# Tuning an antibody against a Streptomyces carrier protein

Our target was a carrier domain-containing protein from Streptomyces.

Target sequence: MTSPVQTVREFILGRNPQLGQVPDDLDLIDSRAINSLAFVEFIFLLEEITGEAIDPEDVNLDDFRTVKAIEARFFEQKAAR

Starting antibody Fv, its heavy chain (HC) and light chain (LC) each numbered sequentially: VH: EVQLQESGPGLVKPSQSLSLTCTVTGYSITSGNYWNWLRQLPGNKLEWMGYINYDGDTYYNPSLKRRISITRDTSKNQFFLQLNSVTTEDTATYYCARSEDGDPGTFYYWGQGTSVTVSS VL: DIQMTQTTSSLSASLGDRVTISCRASQDLYNFLNWYQQKPDGTVKLLIYYTSKLQSGVPSRFSGSGSGTDYSLTISNLDQDDIATYFCQQSIYLPATFGGGTKLEIK

In silico complex, binder last:
Amino acid sequence: MTSPVQTVREFILGRNPQLGQVPDDLDLIDSRAINSLAFVEFIFLLEEITGEAIDPEDVNLDDFRTVKAIEARFFEQKAAR
Amino acid sequence: EVQLQESGPGLVKPSQSLSLTCTVTGYSITSGNYWNWLRQLPGNKLEWMGYINYDGDTYYNPSLKRRISITRDTSKNQFFLQLNSVTTEDTATYYCARSEDGDPGTFYYWGQGTSVTVSS
Amino acid sequence: DIQMTQTTSSLSASLGDRVTISCRASQDLYNFLNWYQQKPDGTVKLLIYYTSKLQSGVPSRFSGSGSGTDYSLTISNLDQDDIATYFCQQSIYLPATFGGGTKLEIK
């Protein structure tokens, strides 16, 4: 079973085959590990993982800046419930 | 526990192609992870050659890019190395190895290795 | 490509000794540095990943340390089973790159 956070890492690695690892605090936006087209696809991935729609007006880029931030925003509280 | 086993000819003539098989047991190669080929050249020179991942995508060492092909047969749970136009500089011990989801750069499980000599 | 250097190619020590094997990288690895053991029969096992994390089944007498470009593997209480060649390897980028190895012999 691939965890939600590992699914996120695999999405990033698939678009960055030169990476051997995705550090938890790598800035995905500034490094361009996620570009604007990939960001749309990434939102759809998160909706699939969480089972919830993400309102475009509620998107804050800081929530997507690192794997650590993504896990905290989308996975930790929902995993508990 | 996952096991990897290399097989193939131990002797190849220059200018021919080297073909090796890695047989994987204990884990389906389509279920996850990265399925790598590495080699150890004379002088303890370990070189990563490339991978095929669970989706069938490949990534190759640029030093080998024009000569290397990695493929798989998912029904047999095997993946393959083909190295074209070999020279004596391709004489090495060849390994297959698994790296993990989220961590393609770390080789957690290795085959036993198979020796290949390129000679006339 | 990141170049990995192990300046000591061969090391001789006694049973029960503590030895340290050094590894230097051509650029910062951000702790994405692994250690492998290759036995005389050619079999290879991962010992340590991410500088200091022990792989399952590896004895606790193996430890790793370092940061930036300088990393070390320490083997305490040397055992006969530790006769091997030890390789460092950076894991942050592909192609993965390895040091030249340090062969450990027990005298």
């Amino acid at each position: 079973m691939t965890s939600p956070v590992q699914t996120v890492r695999e999405f990033i690695l698939g678009r960055n085959p030169q990476l051997g690892q995705v550090p938890d605090d790598l800035d995905l936006i500034d490094s361009r590990a996620i570009n604007s087209l990939a960001f749309v696809e990434f939102i759809f991935l998160l909706e699939e993982i969480t089972g919830e729609a993400i309102d475009p007006e509620d998107v804050n880029l800081d929530d997507f800046r690192t794997v650590k931030a993504i896990e905290a925003r989308f996975f930790e509280q929902k995993a508990a419930r | 526990e996952v096991q990897l086993q290399e097989s193939g000819p131990g002797l190849v003539k220059p200018s021919q192609s080297l073909s090796l098989t890695c047989t994987v047991t204990g884990y389906s190669i389509t279920s996850g992870n990265y399925w790598n080929w590495l080699r150890q050249l004379p002088g303890n020179k370990l070189e990563w050659m490339g991978y095929i991942n669970y989706d069938g995508d490949t990534y190759y060492n640029p030093s080998l890019k024009r000569r290397i092909s990695i493929t798989r047969d998912t029904s047999k749970n095997q993946f393959f190395l083909q190295l074209n136009s070999v020279t004596t500089e391709d004489t090495a011990t060849y390994y297959c190895a698994r790296s993990e989801d989220g961590d393609p750069g770390t080789f957690y499980y290795w085959g036993q290795g198979t020796s290949v000599t390129v000679s006339s | 490509d990141i170049q990995m250097t192990q300046t000591t190619s061969s090391l001789s020590a006694s049973l029960g000794d503590r030895v340290t094997i050094s590894c230097r990288a051509s650029q910062d690895l951000y702790n994405f540095l692994n250690w492998y053991q290759q036995k005389p029969d050619g079999t290879v096992k991962l010992l340590i990943y991410y500088t200091s994390k022990l792989q399952s089944g590896v004895p606790s007498r193996f430890s790793g340390s370092g940061s930036g470009t300088d990393y070390s593997l320490t083997i305490s209480n040397l055992d006969q089973d530790d006769i091997a060649t030890y390789f460092c390897q950076q894991s942050i980028y592909l192609p993965a790159t390895f040091g030249g190895g340090t062969k450990l012999e027990i005298k």

Every structure and every effect on binding you will meet here was computed, not measured.

## 1. LC I92V

We began in CDR-L3, where LC Ile92 made a backbone hydrogen bond with target Gly20. Shortening it to valine was predicted to be neutral, so the starting design remained the running best. Valine added contacts with target Gln21 and Pro23, but HC Tyr34 and Tyr54 lost their hydrogen bonds to target Glu10. Perhaps gains and losses cancelled.

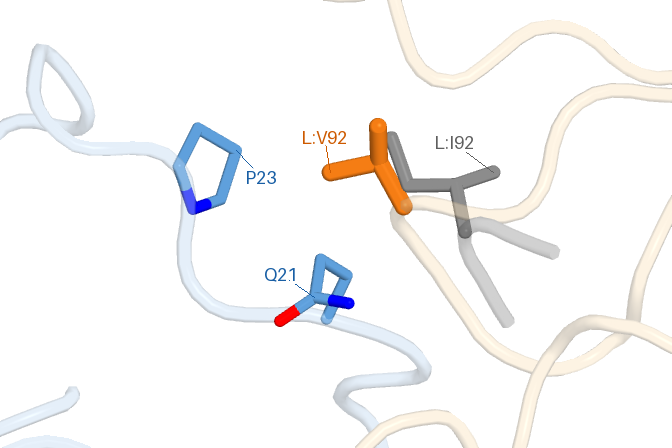
LC I92V near target Gln21 and Pro23, with the old side chain gray, the new one orange and target residues blue. These views use one predicted model apiece and draw its polar contacts as dashes; a bond that most other predictions lack is treated as absent in the text.

## 2. HC Y34F

HC Tyr34, in CDR-H1, lay against target Glu10 and hydrogen-bonded to it. Phenylalanine, the same ring without the hydroxyl, gave a poorer predicted binder. It held no consistent contact, and HC Tyr54 and Gly102 also lost their bonds to that glutamate. The hydroxyl probably anchored a shared network.

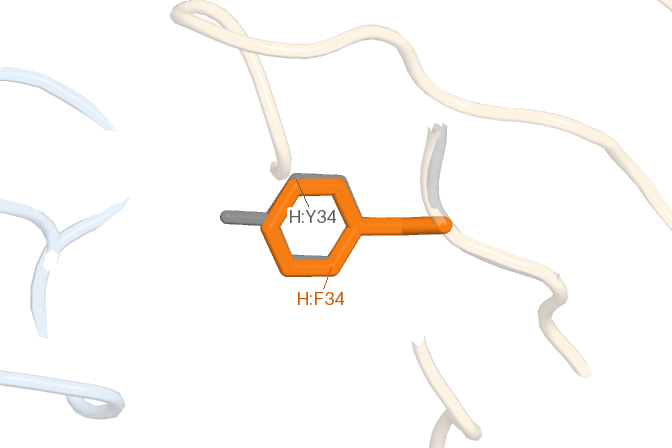
HC Y34F, with the old binder laid onto the new pose and no target residue near enough to draw.

## 3. HC D101T

Now to CDR-H3. HC Asp101 bonded to target Gln6 through its backbone and rested against target Glu10, acid beside acid. Threonine was expected to enhance affinity and became the running best. Both contacts survived, so the likely benefit was relief from charge repulsion.

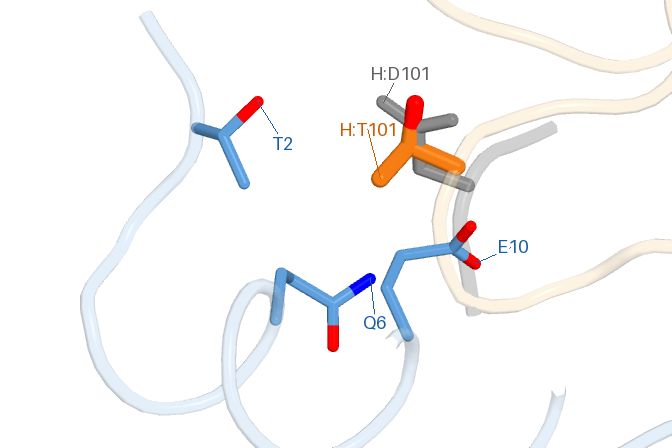
HC D101T with target Thr2, Gln6 and Glu10.

## 4. LC L94I

LC Leu94, in CDR-L3, shared a backbone hydrogen bond with target Gln18. Its isomer isoleucine ranked worse and was dropped. Yet the bond persisted, and the new side chain touched target Gln18 and Gly20. The contacts did not explain the decline.

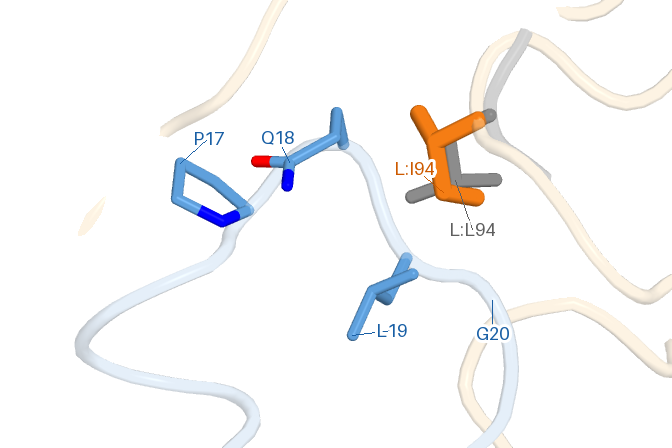
LC L94I beside target Pro17, Gln18, Leu19 and Gly20.

## 5. HC D103Y/P104A

This variant changed neighbors in CDR-H3: HC Asp103, hydrogen-bonded to target Gln21, and HC Pro104, nestled against target Leu13 and Gly20. Predicted binding was far weaker, and no reliable complex emerged. Losing a polar contact and proline's rigidity together may have unsettled the loop, but we could not apportion the blame.

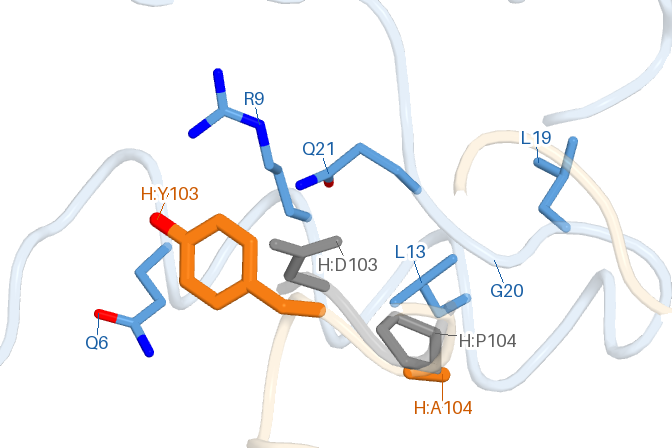
HC D103Y/P104A with target Gln6, Arg9, Leu13, Gly20 and Gln21.

## 6. HC Y59H

In CDR-H2, HC Tyr59 leaned on target Pro17 and Gln18. Histidine was predicted to be strongly deleterious. It still touched target Pro17 and even bonded to its backbone, but the Gln18 contact went, and HC Tyr34 and Tyr54 no longer packed against target Glu10. The larger ring may have seated the antibody better.

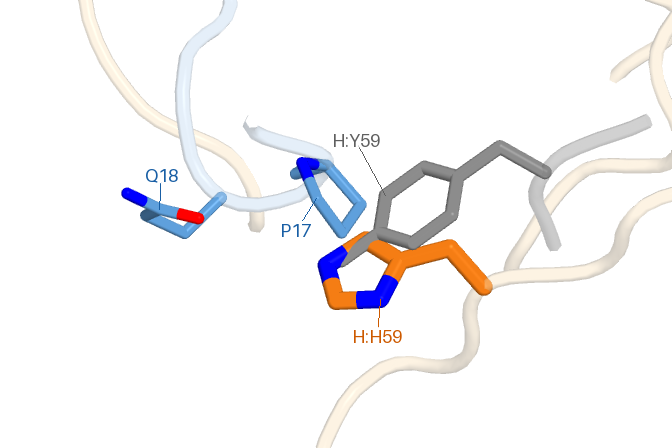
HC Y59H next to target Pro17 and Gln18.

## 7. HC G102K/LC I92Q

Both old residues used their backbones, HC Gly102 bonding to target Glu10 and LC Ile92 to target Gly20. The double replacement ranked far worse. LC Gln92 kept its bond and both new backbones reached target Gln21, but HC positions 34, 54 and 102 lost their bonds to target Glu10. That loss plausibly mattered, whichever replacement caused it.

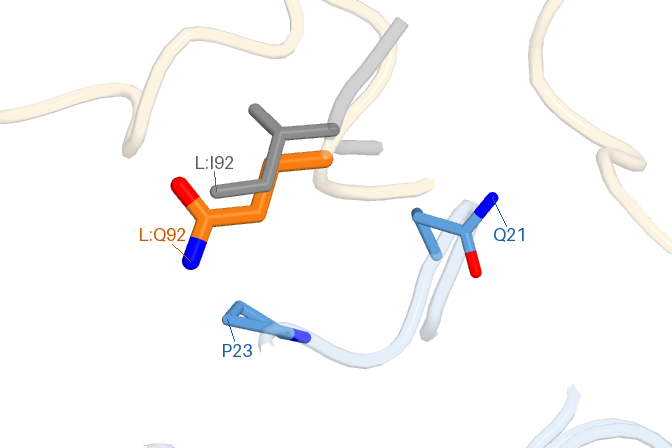
LC I92Q near target Gln21 and Pro23.

## 8. HC T101S/P104R

HC Thr101 contacted target Gln6 and Glu10, while HC Pro104 sat against target Leu13 and Gly20. With serine and arginine in their places, we had a better predicted binder and a new running best.

HC Ser101 kept only the Glu10 contact. HC Arg104 preserved proline's packing, added a backbone bond with target Gly20, and hydrogen-bonded to the backbone of target Leu13, Asn16, Pro17 and Leu19. Arginine's guanidinium group suits the carbonyls exposed where a helix ends in a loop. It was the likelier contributor, though this pair alone could not show that.

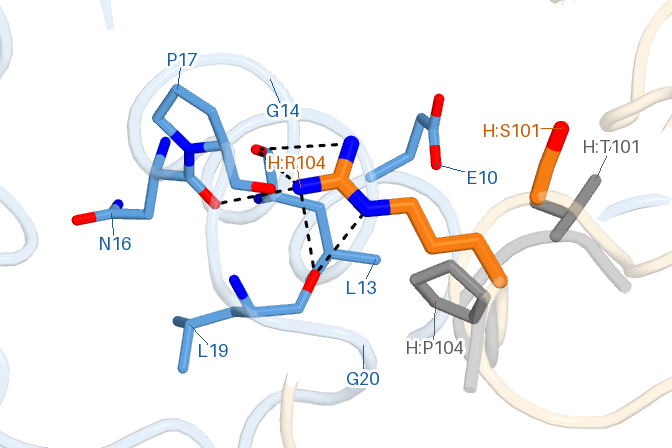
HC T101S/P104R with target Glu10, Leu13, Asn16, Pro17, Leu19 and Gly20.

## 9. HC G102S/G105H

Next came two CDR-H3 glycines with backbone hydrogen bonds, HC Gly102 to target Glu10 and Gln21, and HC Gly105 to target Gly20. Giving both side chains was expected to reduce affinity sharply, and the docking became uncertain. One or both positions may have needed glycine's small size or flexibility.

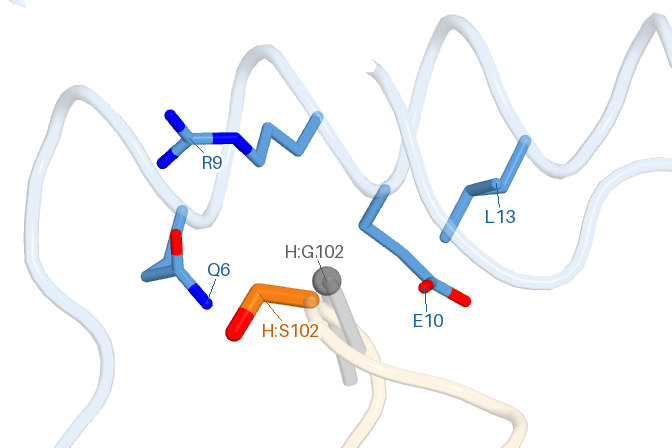
HC G102S near target Gln6, Arg9, Glu10 and Leu13, with the variant laid onto the earlier design's pose.

## 10. HC R104M

HC Arg104 packed against target Leu13 and Gly20 and bonded along the neighboring backbone. With methionine, predicted binding was much weaker, and no dependable pose was found. Methionine is also long and flexible, but its side chain cannot donate hydrogen bonds, which suggested that reach alone was insufficient.

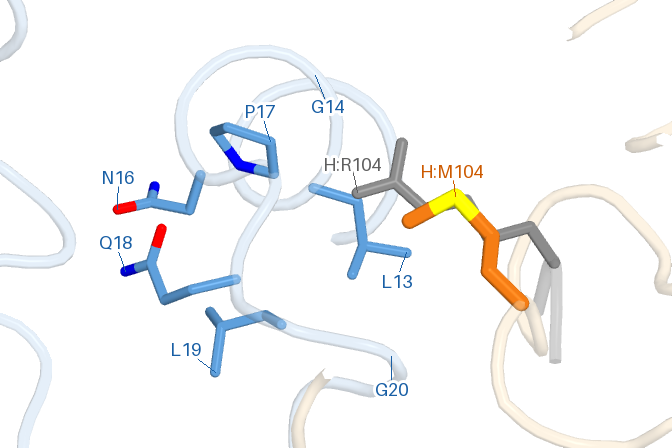
HC R104M beside the target stretch from Leu13 to Gly20.

## 11. HC D103Y

Here tyrosine alone replaced HC Asp103, the hydrogen-bond partner of target Gln21. The variant ranked worse. Tyrosine touched target Gln6, Arg9 and Gln21 and bonded to Arg9, but the aspartate's bond vanished, as did backbone bonds from HC Gly102 and LC Ile92 to target Gln21. The new contacts apparently failed to compensate.

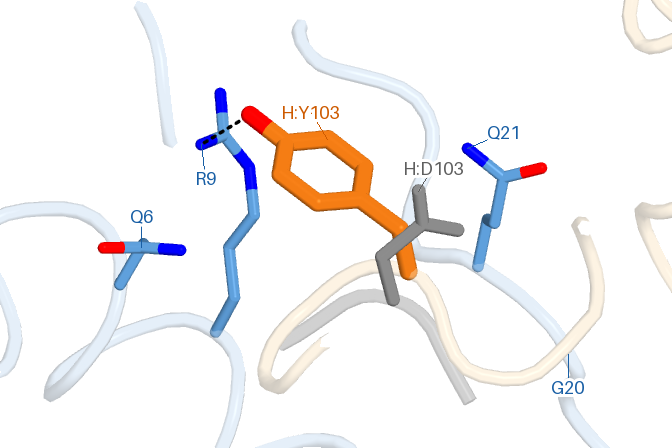
HC D103Y with target Gln6, Arg9, Gly20 and Gln21.

## 12. LC S91E

LC Ser91, in CDR-L3, only grazed target Gly20 and Gln21. Glutamate made a much poorer predicted binder. It too scarcely reached the target, so the contacts offered no explanation. A larger, charged side chain might have disturbed the antibody's own loops.

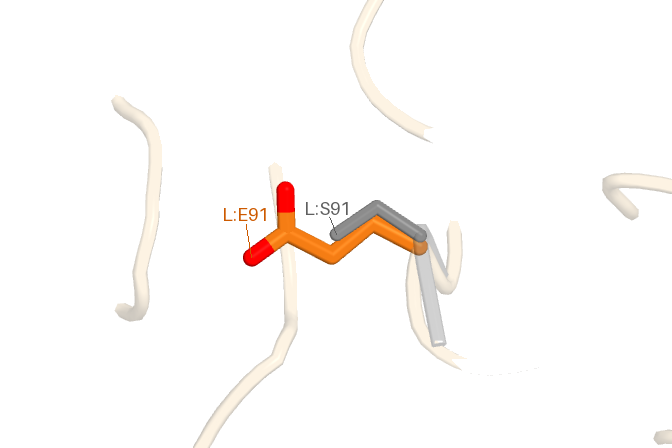
LC S91E, with no target residue close enough to draw.

## 13. HC R104P

This variant restored proline in place of HC Arg104, which bonded to the target backbone around Leu13 to Gly20, while keeping HC Ser101. The reversal was predicted to be deleterious. Packing on target Leu13 and Gly20 remained, but the hydrogen bonds disappeared. This isolated arginine's advantage, most likely those bonds. Proline's rigidity may explain why it suffered less than methionine.

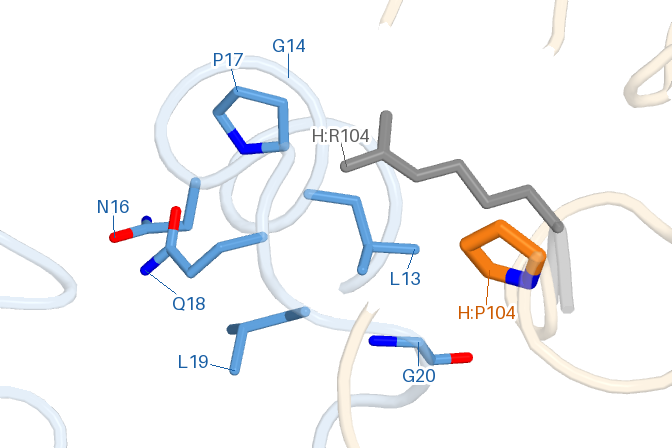
HC R104P beside the target stretch from Leu13 to Gly20.

## 14. HC Y34R

We returned to HC Tyr34, which packed against and bonded to target Glu10. Arginine ranked far worse and yielded no trustworthy pose. A salt bridge was conceivable, but together with the phenylalanine result, this suggested that the site preferred a hydroxyl positioned by a ring.

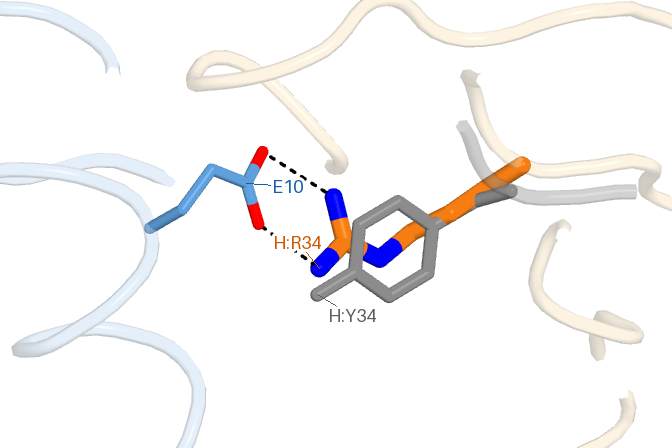
HC Y34R with target Glu10.

## 15. LC F32S/L94V

LC Phe32, in CDR-L1, covered target Gln21 and Pro23, and LC Leu94 contacted target Gln18 and Gly20. Shrinking both left predicted binding about the same, and the running best stood. Serine retained only the Gln21 contact, and valine only Gln18. LC Tyr30 and Tyr50 reached target Pro23 and Asp24 respectively, perhaps offsetting hydrogen bonds lost elsewhere.

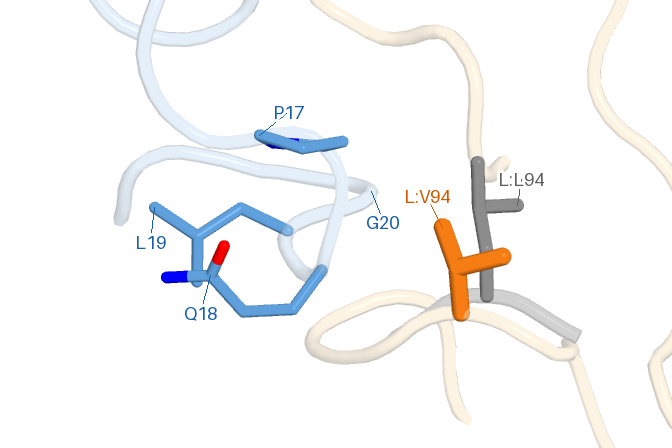
LC L94V beside target Pro17, Gln18, Leu19 and Gly20.

## 16. LC F32W/Y93K

LC Phe32 lay against target Gln21 and Pro23, and LC Tyr93, in CDR-L3, against target Leu19. This pair of replacements was expected to reduce affinity greatly. Tryptophan kept the old contacts, whereas lysine hardly met the target. Lost packing on target Leu19 was one possible cause, and tryptophan's bulk another.

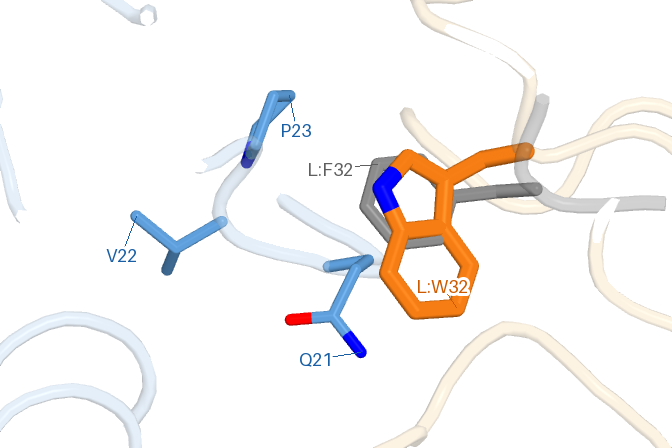
LC F32W with target Gln21, Val22 and Pro23.

## 17. LC F32L

Leucine alone now replaced LC Phe32, over target Gln21 and Pro23. Predicted binding was stronger, and this became the running best. Leucine held both contacts, while LC Tyr30 gained target Pro23, LC Tyr50 bonded to target Asp24, and HC Asp103 packed against target Gln21. A smaller hydrophobic side chain probably let its neighbors approach.

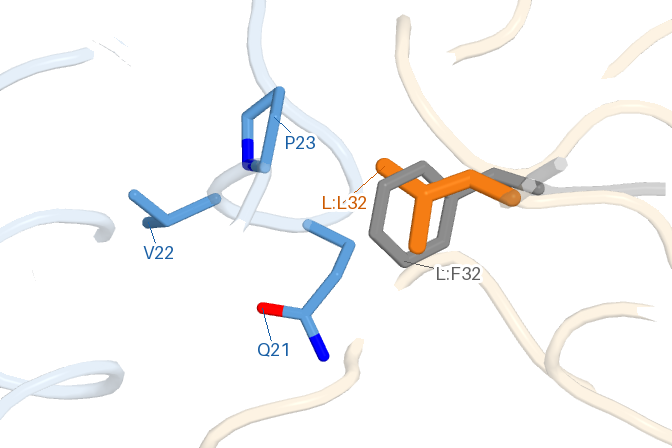
LC F32L with target Gln21, Val22 and Pro23.

## 18. HC D103L/LC L94G

HC Asp103 bonded to and touched target Gln21, and LC Leu94 contacted target Gln18 and Gly20. Replacing them with leucine and glycine ranked far worse, leaving the complex poorly defined. One replacement removed a hydrogen-bonding group and the other a packing side chain, and either could have been responsible.

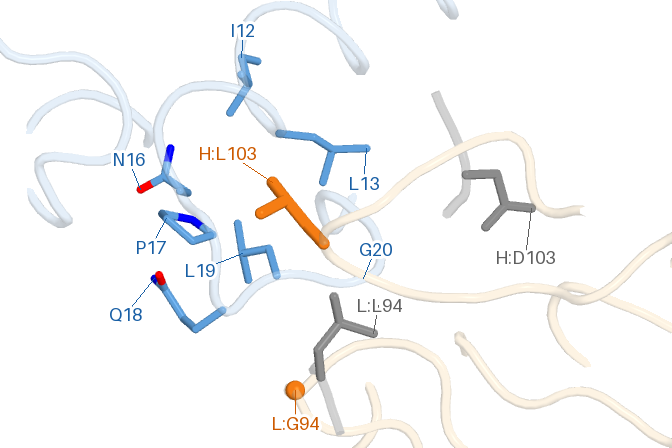
HC D103L/LC L94G near target Leu13, Pro17, Gln18 and Gly20, with the variant laid onto the earlier design's pose.

## What this target wants

The best design overall, variant 17, carried HC D101S/P104R and LC F32L. It was a far better predicted binder than the start, with a confidently modelled interface.

Final sequences: VH: EVQLQESGPGLVKPSQSLSLTCTVTGYSITSGNYWNWLRQLPGNKLEWMGYINYDGDTYYNPSLKRRISITRDTSKNQFFLQLNSVTTEDTATYYCARSESGDRGTFYYWGQGTSVTVSS VL: DIQMTQTTSSLSASLGDRVTISCRASQDLYNLLNWYQQKPDGTVKLLIYYTSKLQSGVPSRFSGSGSGTDYSLTISNLDQDDIATYFCQQSIYLPATFGGGTKLEIK

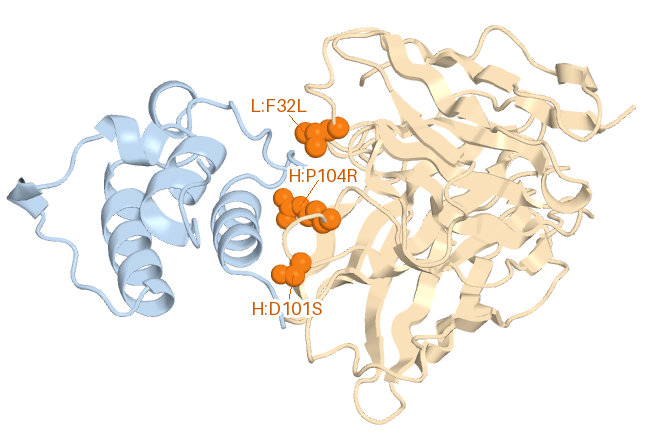
The whole final complex, with the target pale blue, the binder pale orange and side chains that differ from the start as orange spheres.

So what should you take away? Around target Glu10, the predictions favored hydrogen bonds from HC Tyr34, Tyr54 and the Gly102 backbone, with a small uncharged residue at HC 101. Where the target's helix ended, from Leu13 into the loop, they favored arginine at HC 104 to bond with the backbone.

Along that loop, they favored HC Tyr59 against target Pro17, HC Asp103 at target Gln21, and a mid-sized hydrophobic residue at LC 32 over target Pro23. LC Ser91, Ile92 and Leu94 and HC Gly105 supplied backbone bonds, while LC Tyr93 covered target Leu19.

The predictions argued against an acid at HC 101 or LC 91, and against giving up the tyrosines at HC 34 and 59 or the arginine at HC 104. They also discouraged replacing HC Gly102, HC Gly105 or LC Tyr93, though those were changed only in pairs. Extra contacts alone were a poor guide, since several variants gained them and still ranked worse.